# Mutation notes: an antibody Fv against an LprI-like N-terminal domain protein

The target is a lysozyme inhibitor LprI-like N-terminal domain-containing protein from Phyllobacteriaceae. The binder is an antibody Fv, with a heavy chain (HC) and a light chain (LC), each numbered sequentially from its first residue.

Target: MPKLRATLPIMAILMIAGATGTATAQDCNDAPTQAEMTECVAKAYEEADRKLNESYGKVTSRLSDLPEVKTRLTKAQRAWISFRDAECEFSNAQAGGGTLYATLINQCLTDMTNQRIEALEGFLQCEEGDISCPVPRD
Starting Fv, the first parent sequence: VH: EVQLQQSGPELVKPGASVKVSCKASGYTFSSDKMYWVKQSHGKSLEWIGYIRQFTGYTSYNQKFKGKATLTVDKSSSTAFMHLNSLTSEDSAVYYCARDLVDVINTMYYWGQGTSVTVSS VL: DIVLTQSPASLAVSLGQRATISCKASQSLLKSGIEYLNWYQQKPGQPPKLLIYAASERASAIPARFSGSGSGTDFTLNIHPVQEEDAATYYCQQGVELPLTFGGGTKLEIK

Folding the sequences together gives this model.
Amino acid sequence: MPKLRATLPIMAILMIAGATGTATAQDCNDAPTQAEMTECVAKAYEEADRKLNESYGKVTSRLSDLPEVKTRLTKAQRAWISFRDAECEFSNAQAGGGTLYATLINQCLTDMTNQRIEALEGFLQCEEGDISCPVPRD
Amino acid sequence: EVQLQQSGPELVKPGASVKVSCKASGYTFSSDKMYWVKQSHGKSLEWIGYIRQFTGYTSYNQKFKGKATLTVDKSSSTAFMHLNSLTSEDSAVYYCARDLVDVINTMYYWGQGTSVTVSS
Amino acid sequence: DIVLTQSPASLAVSLGQRATISCKASQSLLKSGIEYLNWYQQKPGQPPKLLIYAASERASAIPARFSGSGSGTDFTLNIHPVQEEDAATYYCQQGVELPLTFGGGTKLEIK
Repeated sequence: MPKLRATLPIMAILMIAGATGTATAQDCNDAPTQAEMTECVAKAYEEADRKLNESYGKVTSRLSDLPEVKTRLTKAQRAWISFRDAECEFSNAQAGGGTLYATLINQCLTDMTNQRIEALEGFLQCEEGDISCPVPRD
Repeated sequence: EVQLQQSGPELVKPGASVKVSCKASGYTFSSDKMYWVKQSHGKSLEWIGYIRQFTGYTSYNQKFKGKATLTVDKSSSTAFMHLNSLTSEDSAVYYCARDLVDVINTMYYWGQGTSVTVSS
Repeated sequence: DIVLTQSPASLAVSLGQRATISCKASQSLLKSGIEYLNWYQQKPGQPPKLLIYAASERASAIPARFSGSGSGTDFTLNIHPVQEEDAATYYCQQGVELPLTFGGGTKLEIK
């Protein structure tokens, strides 16, 4: 009998690997239509936003005994969100009214949000005694 | 001051459609979510869905898919909810609400509500 | 869908006493160190008003007599001392997953 068995394991692996959402956000360029690409990048932003709020929540939780520092963090985060939104409008101004606008906006929002997540996660990893880090260790 | 101003009461016949508006002011229109919530008389609250005002992305409670359609007009800072094929079960007060960017899935600011009455 | 069960359905509390309202979730509301449980107050003819978010954080301008506690699946709203303006219906709401869901409400009366 020919090698039919090898094709089945590959299909099963793809079904299992479909649970590895880590590869899919960057693969939106492989979407077959513009509408599907736009939906893909919108979902990527939804996931980035969820991760942002989780990272932000971890940092604010460590500041529960430092209310004045927590207030400064809240102010910084709100200012950063305002900046992100304005920057993405500015940097994609040429695409306004075009069919790619929603795709480009969601990609911009996602990219900037991932950078902020990295910065917030960095505050959770401060070295003991680092006076430049306002977030206490556990 | 952040305000969400909703359109006025609607009295409509079964089978009709309505479109409820929610105009945001006191805020720069942003990527924040606008939530829509239903409250039947004397009953609890039901989440209908949300729309991100900046991108137009929508997420619906499965219970309201096909019943409600959420849209935005970014130029007027106005969100809309369209309800189709109305029945007496759709009679309720409908609210728009939004979170703060740092307090997600929490309805921090609320519109005043729009009463929809479906009556023959 | 996460079901939130509030108890009691109604209660009457004397002015100045403590009101205690329970919210139990059908599954944990804890995610990444945050308890995604909110409390709202609603007076007749008015929209809901946020009191407490993240189980225990008071929203802006909410008096200290309102406090929230609990974790996982069991949450409590306390009002102490109860004042006349606290007569209202109180709702819990989970924000950990979609669809967002609310409890059935607890009506507080001042006797």

Structures and outcomes here are all computed: each verdict sums up how a structure prediction model sees the interface, and nothing was measured in a lab.

## CDR-H1, CDR-H3 and the tip of CDR-L1

If HC S31R and HC D102E are tested together, the design is predicted to come out level with the parent sequence. In CDR-H1, S31 hydrogen-bonds to target R84 and D85; R31 gives those up for a salt bridge with target D49. In CDR-H3, E102 keeps D102's salt bridge with target R78 and its packing on Y56, probably because the negative charge is conserved. The parent stays as it was.

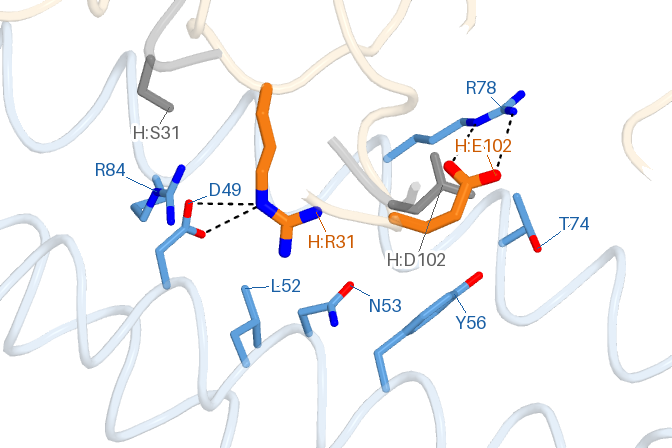
HC S31R and HC D102E, with the old side chains in gray, the new ones in orange and target residues, including D49, Y56, R78 and R84, in blue. The close-ups each come from a single predicted structure, whose polar contacts are dashed; the discussion ignores those that don't recur across predictions.

After LC K31H plus LC V96Y, the predicted affinity for the target is lower. K31, in CDR-L1, sits near target R50, which carries the same charge. H31 instead hydrogen-bonds to and packs against target E54, which looks like a gain. Position 96, in CDR-L3, has no lasting target contact with either residue. The contacts don't explain this result, and the parent is kept.

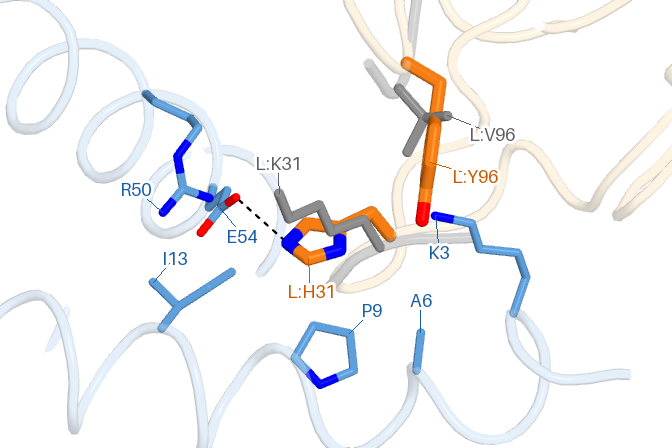
LC K31H and LC V96Y, drawn with target residues including R50 and E54.

Carrying HC Y57F, HC N105P and LC K31H, the binder is predicted to bind worse than the parent sequence. In CDR-H2, F57 still packs on target A42 and E46, as Y57 does. HC 105, in CDR-H3, touches nothing steadily before or after, and LC H31 hydrogen-bonds to target E54. HC F29 gains packing on target R78, and LC V96 a backbone hydrogen bond to R50. Against that, HC S31 loses its backbone hydrogen bond to target D85 and HC I104 its packing on N53. Those losses may matter, but no single mutation can be blamed. The parent is unchanged.

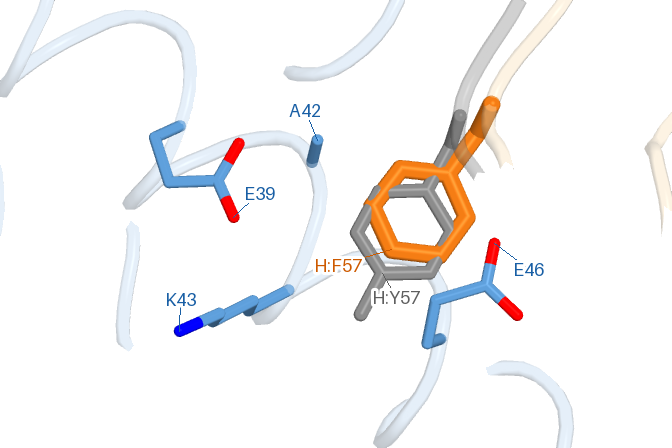
HC Y57F, with target E39, A42, K43 and E46.

log: mut=HC S31R + HC D102W vs ref=parent sequence -> far worse (predicted). The model no longer settles on a placement for this design, so there are no new contacts to read at either position. What is at stake is S31's bonding to target R84 and D85, and D102's hold on Y56 and R78. S31R was tolerated alongside D102E, which points suspicion at W102; its bulk may not fit there. The mutations are dropped.

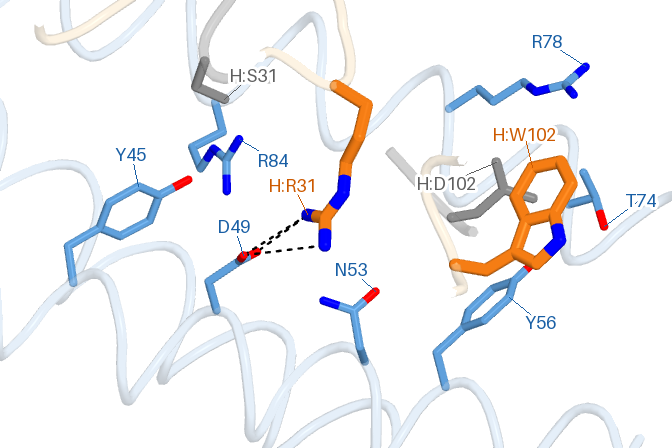
HC S31R and HC D102W, with target residues including D49, Y56, R78 and R84.

## CDR-L1, the CDR-H2 tyrosines and CDR-L2

HC L100I together with LC S32A appears detrimental to binding, by prediction. HC 100, in CDR-H3, only grazes target R78 as either leucine or isoleucine. LC S32, in CDR-L1, both hydrogen-bonds to and packs on target E54; A32 keeps just the packing, presumably because its side chain has no polar group. Elsewhere, HC S31 loses its hydrogen bond to target R84 while HC F29 gains packing on R78. The parent remains in place.

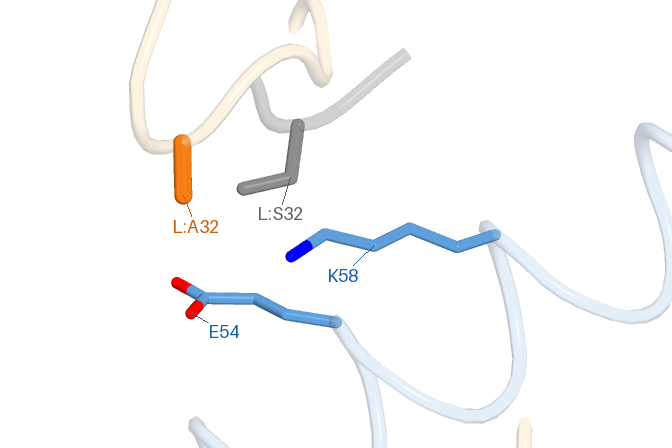
LC S32A, with target E54 and K58.

If HC Y57H and LC S32D are tested, the design should come out far behind the parent sequence, according to the model. The complex again has no reliable placement, so the fate of Y57's packing on target A42 and E46, and of S32's hydrogen bond to E54, can't be read directly. One plausible problem is that D32 puts a negative charge where the parent has a neutral partner for the negative E54. Neither mutation is kept.

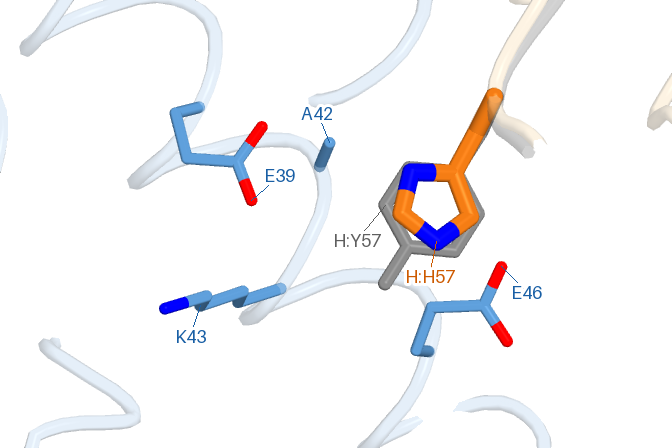
HC Y57H, with target E39, A42, K43 and E46.

After HC S31Y and HC Y50L, the predicted affinity is much lower. Y31 makes no stable target contact, so the hydrogen bonds from S31 to target R84 and D85 are gone. In CDR-H2, Y50 hydrogen-bonds to and packs on target E46, whereas L50 does neither, and HC F54 also comes off D85. A likely factor is that leucine's side chain cannot hydrogen-bond to the glutamate, though Y31 could be equally to blame. The parent stands.

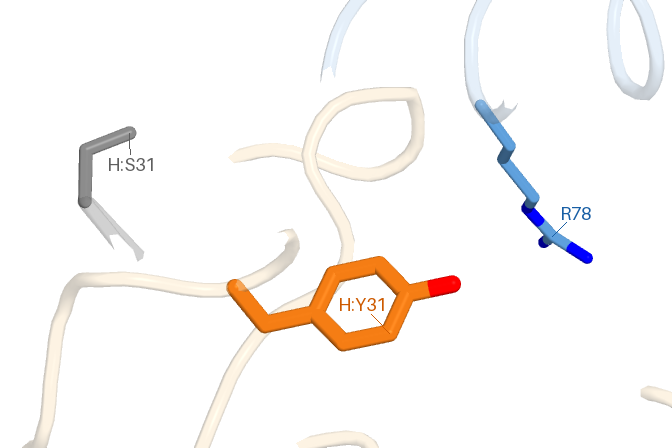
HC S31Y, with the old binder laid onto the new pose, and target R78.

Carrying HC Y57R and HC D102F, the binder is predicted to bind far worse than the parent sequence. This is another design without a trustworthy placement. The parent's Y57 covers target A42 and E46, and its D102 packs on Y56 and pairs with R78; nothing can be said about what replaces them. F102, like W102, is a large aromatic, so crowding is a possible cause, but Y57R changes at the same time. Both are discarded.

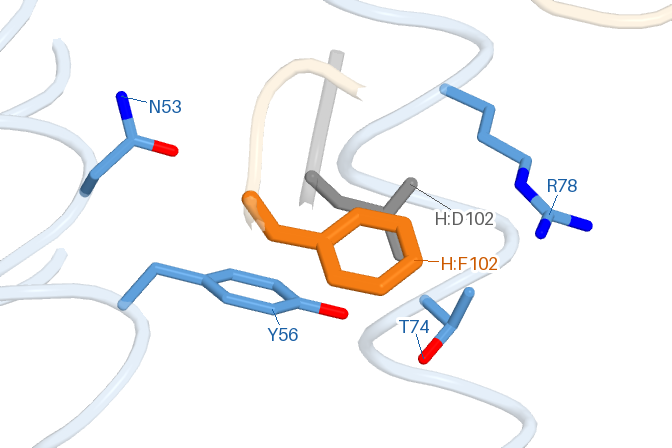
HC D102F, with target N53, Y56, T74 and R78.

log: mut=HC S30D + LC Y36F + LC E57L vs ref=parent sequence -> worse (predicted). HC S30, in CDR-H1, has only a faint contact with target D85, and D30 an equally faint one with I81. LC Y36, in CDR-L1, lightly touches target E54, and F36 loses even that. The clearest change is in CDR-L2, where E57 forms a salt bridge with target K70 and L57 merely brushes it; leucine has no charge to offer the lysine. That is a reasonable suspect, not an isolated cause. The parent carries on.

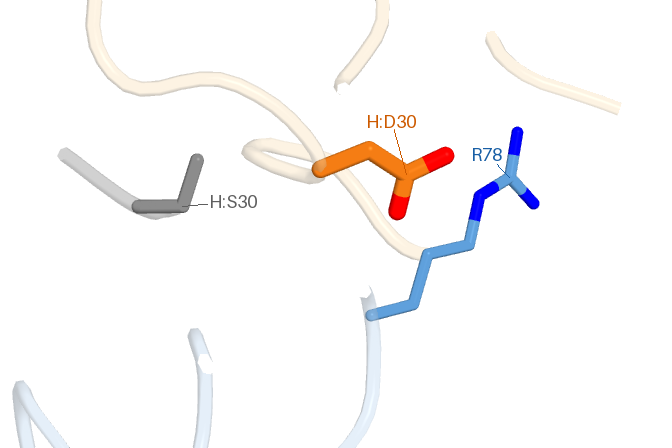
HC S30D, with the old binder laid onto the new pose, and target R78.

## The CDR-H2 tip and its neighbors

HC F54L, HC V103G and LC K31H together appear beneficial to binding, by prediction. In CDR-H2, L54 packs on the same target residues as F54: D85, E89, I105 and L109. In CDR-H3, V103 has no lasting contact, while G103 makes a backbone hydrogen bond to target N53. LC H31 hydrogen-bonds to target R50 and E54 and packs on R50, perhaps helped by removing lysine's like charge. HC F29 now packs on target R78, HC T55 on I105, and LC V96 makes a backbone hydrogen bond to R50. HC S31 loses its bonds to R84 and D85, so the gain has a cost. K31H also appears in two designs predicted to be worse, so it isn't enough by itself. All three mutations are carried forward into a new parent sequence.

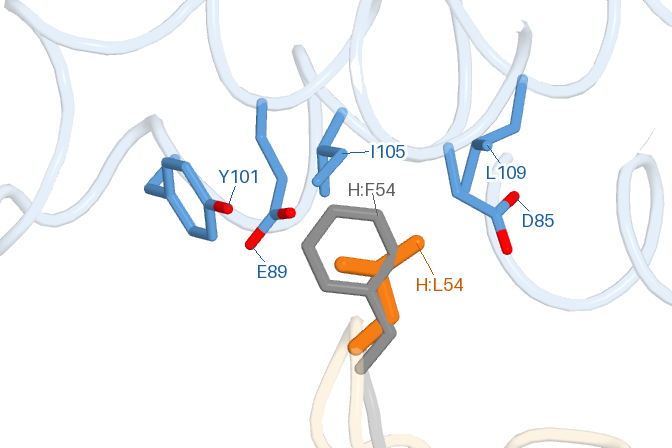
HC F54L, with target D85, E89, Y101, I105 and L109.

If HC T55Y, HC D102A and LC I34Y are tested, the design is expected to come out behind the new parent sequence. Y55, in CDR-H2, extends T55's packing on target I105 to N106 and adds a hydrogen bond there. LC Y34, in CDR-L1, packs on target E54 just as I34 does. HC A102 gives up D102's contacts with target Y56 and R78, keeping only a backbone hydrogen bond to N53; alanine is probably too small, and uncharged, to replace them. HC S31 regains R84 and D85, but HC R52 loses packing on E46, L54 on D85, and G103 its bond to N53. The parent stays.

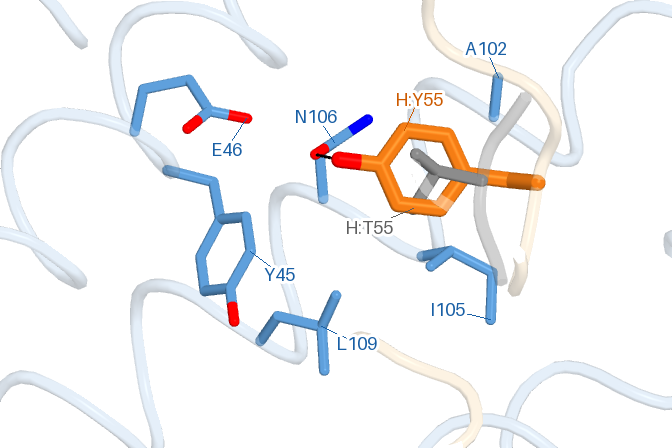
HC T55Y, with target residues including Y45, E46, I105, N106 and L109.

After HC Y50H, HC Y57K and HC L100R, the predicted affinity is far lower. The model finds no dependable placement, so the new contacts are unknown. The parent's Y50 bonds to and packs on target E46, Y57 packs on A42 and E46, and L100 skims R78. R100 would bring a positive charge toward that arginine, which may hurt, but three changes at once can't be separated. None is kept.

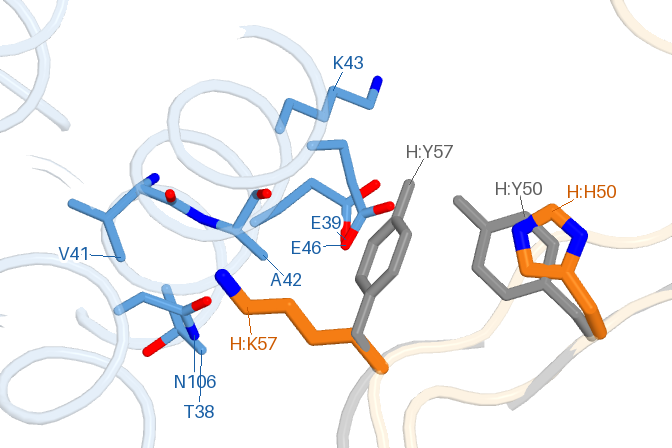
HC Y50H and HC Y57K, with the variant laid onto the earlier design's pose, and target residues including E39, A42, K43 and E46.

Carrying HC L54N and LC Y36G, the binder is predicted to bind worse than the parent sequence. N54 loses all of L54's packing on target D85, E89, I105 and L109. LC G36 loses Y36's hydrogen bond to and packing on target E54. Asparagine is polar and a poor match for I105 and L109, while glycine has no side chain to reach with. The whole pose also differs, so the position-by-position comparison is loose. The parent is retained.

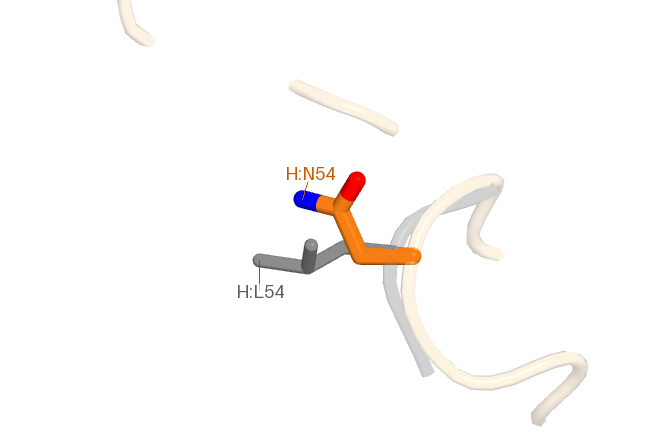
HC L54N, with the old binder laid onto the new pose and no target residue close enough to be drawn.

log: mut=HC L54M + HC Y57R vs ref=parent sequence -> far worse (predicted). M54 keeps target D85, E89 and I105 but loses L109. R57 forms a salt bridge with target E39 and still packs on A42, but no longer on E46. HC V101 gains packing on target Y56, while HC Y50 loses packing on E46 and T55 on I105. The new salt bridge apparently doesn't make up for the lost packing. Neither mutation goes forward.

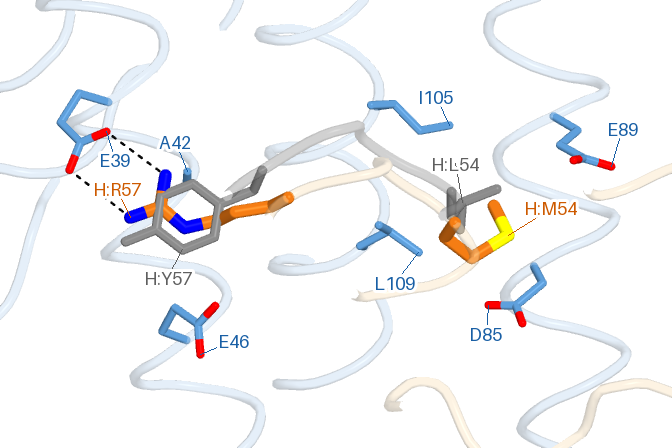
HC L54M and HC Y57R, with target residues including E39, A42, E46, I105 and L109.

## CDR-H3, CDR-L1 and CDR-H1 together

HC D102P with LC S32N appears beneficial to binding, by prediction. P102 gives up D102's salt bridge with target R78 and hydrogen bond to Y56, but packs on Y56, Q77 and R78. LC N32 keeps S32's contacts with target E54 and adds a hydrogen bond to K58, plausibly because its polar side chain is longer. In CDR-H1, Y27 gains a hydrogen bond to target S82, F29 packing on I81, and S31 a hydrogen bond to R84; HC V101 loses its packing on I81. The two mutations aren't separated, so they share the credit. Both are carried into the parent sequence.

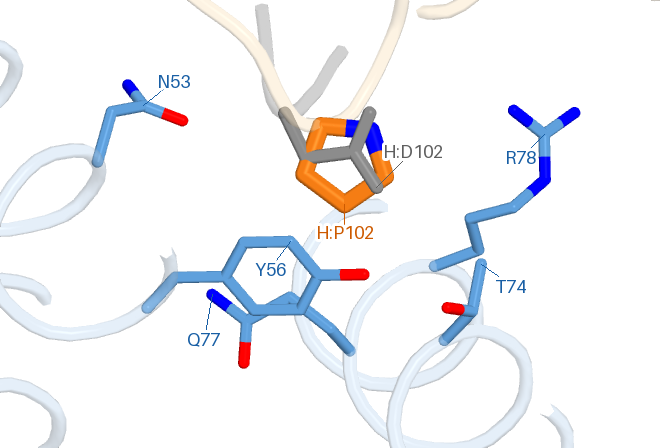
HC D102P, with target N53, Y56, T74, Q77 and R78.

If HC V101N and LC V96Y are tested, the design is predicted to come out behind the parent sequence. Both sites hold up locally: HC 101 keeps its backbone hydrogen bond to target R78, with N101 adding packing on I81, and LC 96 keeps its backbone hydrogen bond to R50. The losses are in CDR-H1, where Y27 drops S82, F29 drops I81, and S31 drops its backbone bond to D85. These may account for the result, though the contacts don't show how the mutations cause them. The parent is unchanged.

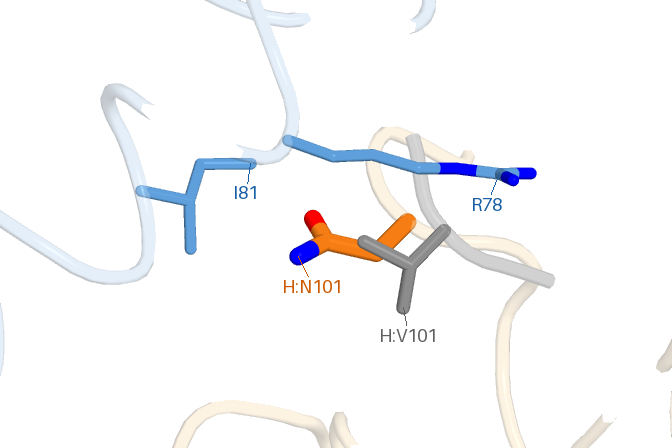
HC V101N, with target R78 and I81.

After HC S31N and HC G103H, the predicted affinity is lower. N31 keeps the backbone hydrogen bond to target D85 but loses the side-chain bonds to R84 and D85. H103 keeps G103's backbone bond to target N53 and adds packing on it. HC V101 gains packing on Y56 and Q77, yet Y27 loses S82 and F29 loses R78 and I81. The weakened CDR-H1 contacts are the likelier reason, whichever mutation causes them. The parent stays.

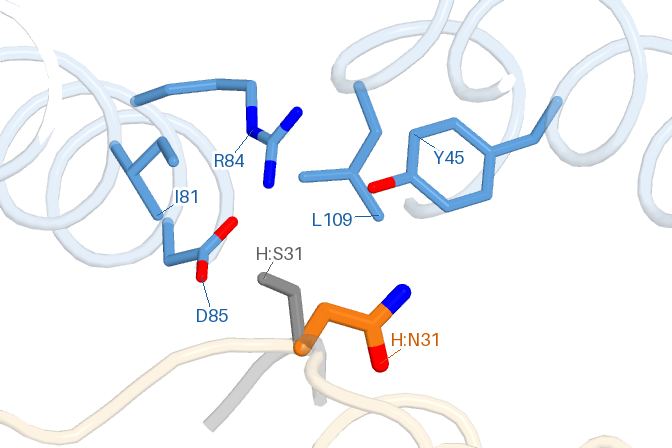
HC S31N, with target Y45, I81, R84, D85 and L109.

## What this target wants from a binder

The overall best design carries HC F54L, D102P and V103G with LC K31H and S32N, and is predicted to be far better than the starting Fv.

Final Fv: VH: EVQLQQSGPELVKPGASVKVSCKASGYTFSSDKMYWVKQSHGKSLEWIGYIRQLTGYTSYNQKFKGKATLTVDKSSSTAFMHLNSLTSEDSAVYYCARDLVPGINTMYYWGQGTSVTVSS VL: DIVLTQSPASLAVSLGQRATISCKASQSLLHNGIEYLNWYQQKPGQPPKLLIYAASERASAIPARFSGSGSGTDFTLNIHPVQEEDAATYYCQQGVELPLTFGGGTKLEIK

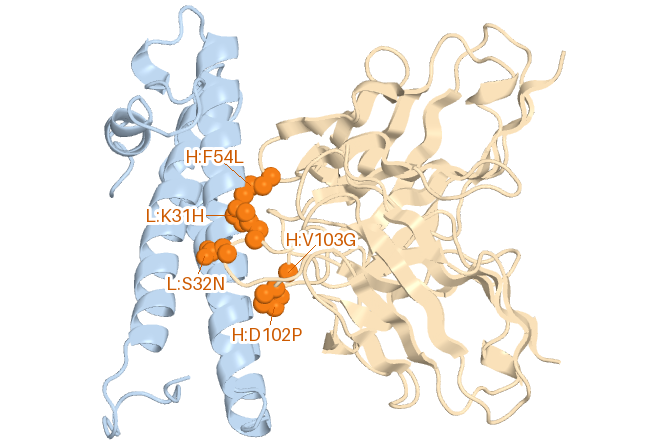
The whole final complex, with the target in pale blue, the binder in pale orange, and side chains that differ from the start as orange spheres.

The predictions favor a greasy CDR-H2 tip beside target I105 and L109. Leucine at HC 54 serves there; asparagine and methionine both appear in losing designs, though never alone. Behind it, Y50 and Y57 cover target E46 and A42, and every design that replaces either is predicted to be worse, always with other changes present. R52, never varied, pairs with target E46 and D49.

In CDR-H1, a small polar serine at HC 31 suits target R84 and D85. Arginine can be neutral there, while tyrosine and asparagine sit in losing designs. At HC 102, compact proline is in the best design and glutamate is tolerated; tryptophan and phenylalanine are worth avoiding, with the caveat that each was paired with another mutation. Glycine at HC 103 supports a backbone bond to target N53.

On the light chain, target E54 favors neutral hydrogen-bonding side chains: asparagine at LC 32, with tyrosine at LC 36. Alanine and especially aspartate at LC 32 are in losing designs. Histidine at LC 31 suits the space between target R50 and E54, but only in some combinations. An acidic residue at LC 57 is the sensible match for target K70.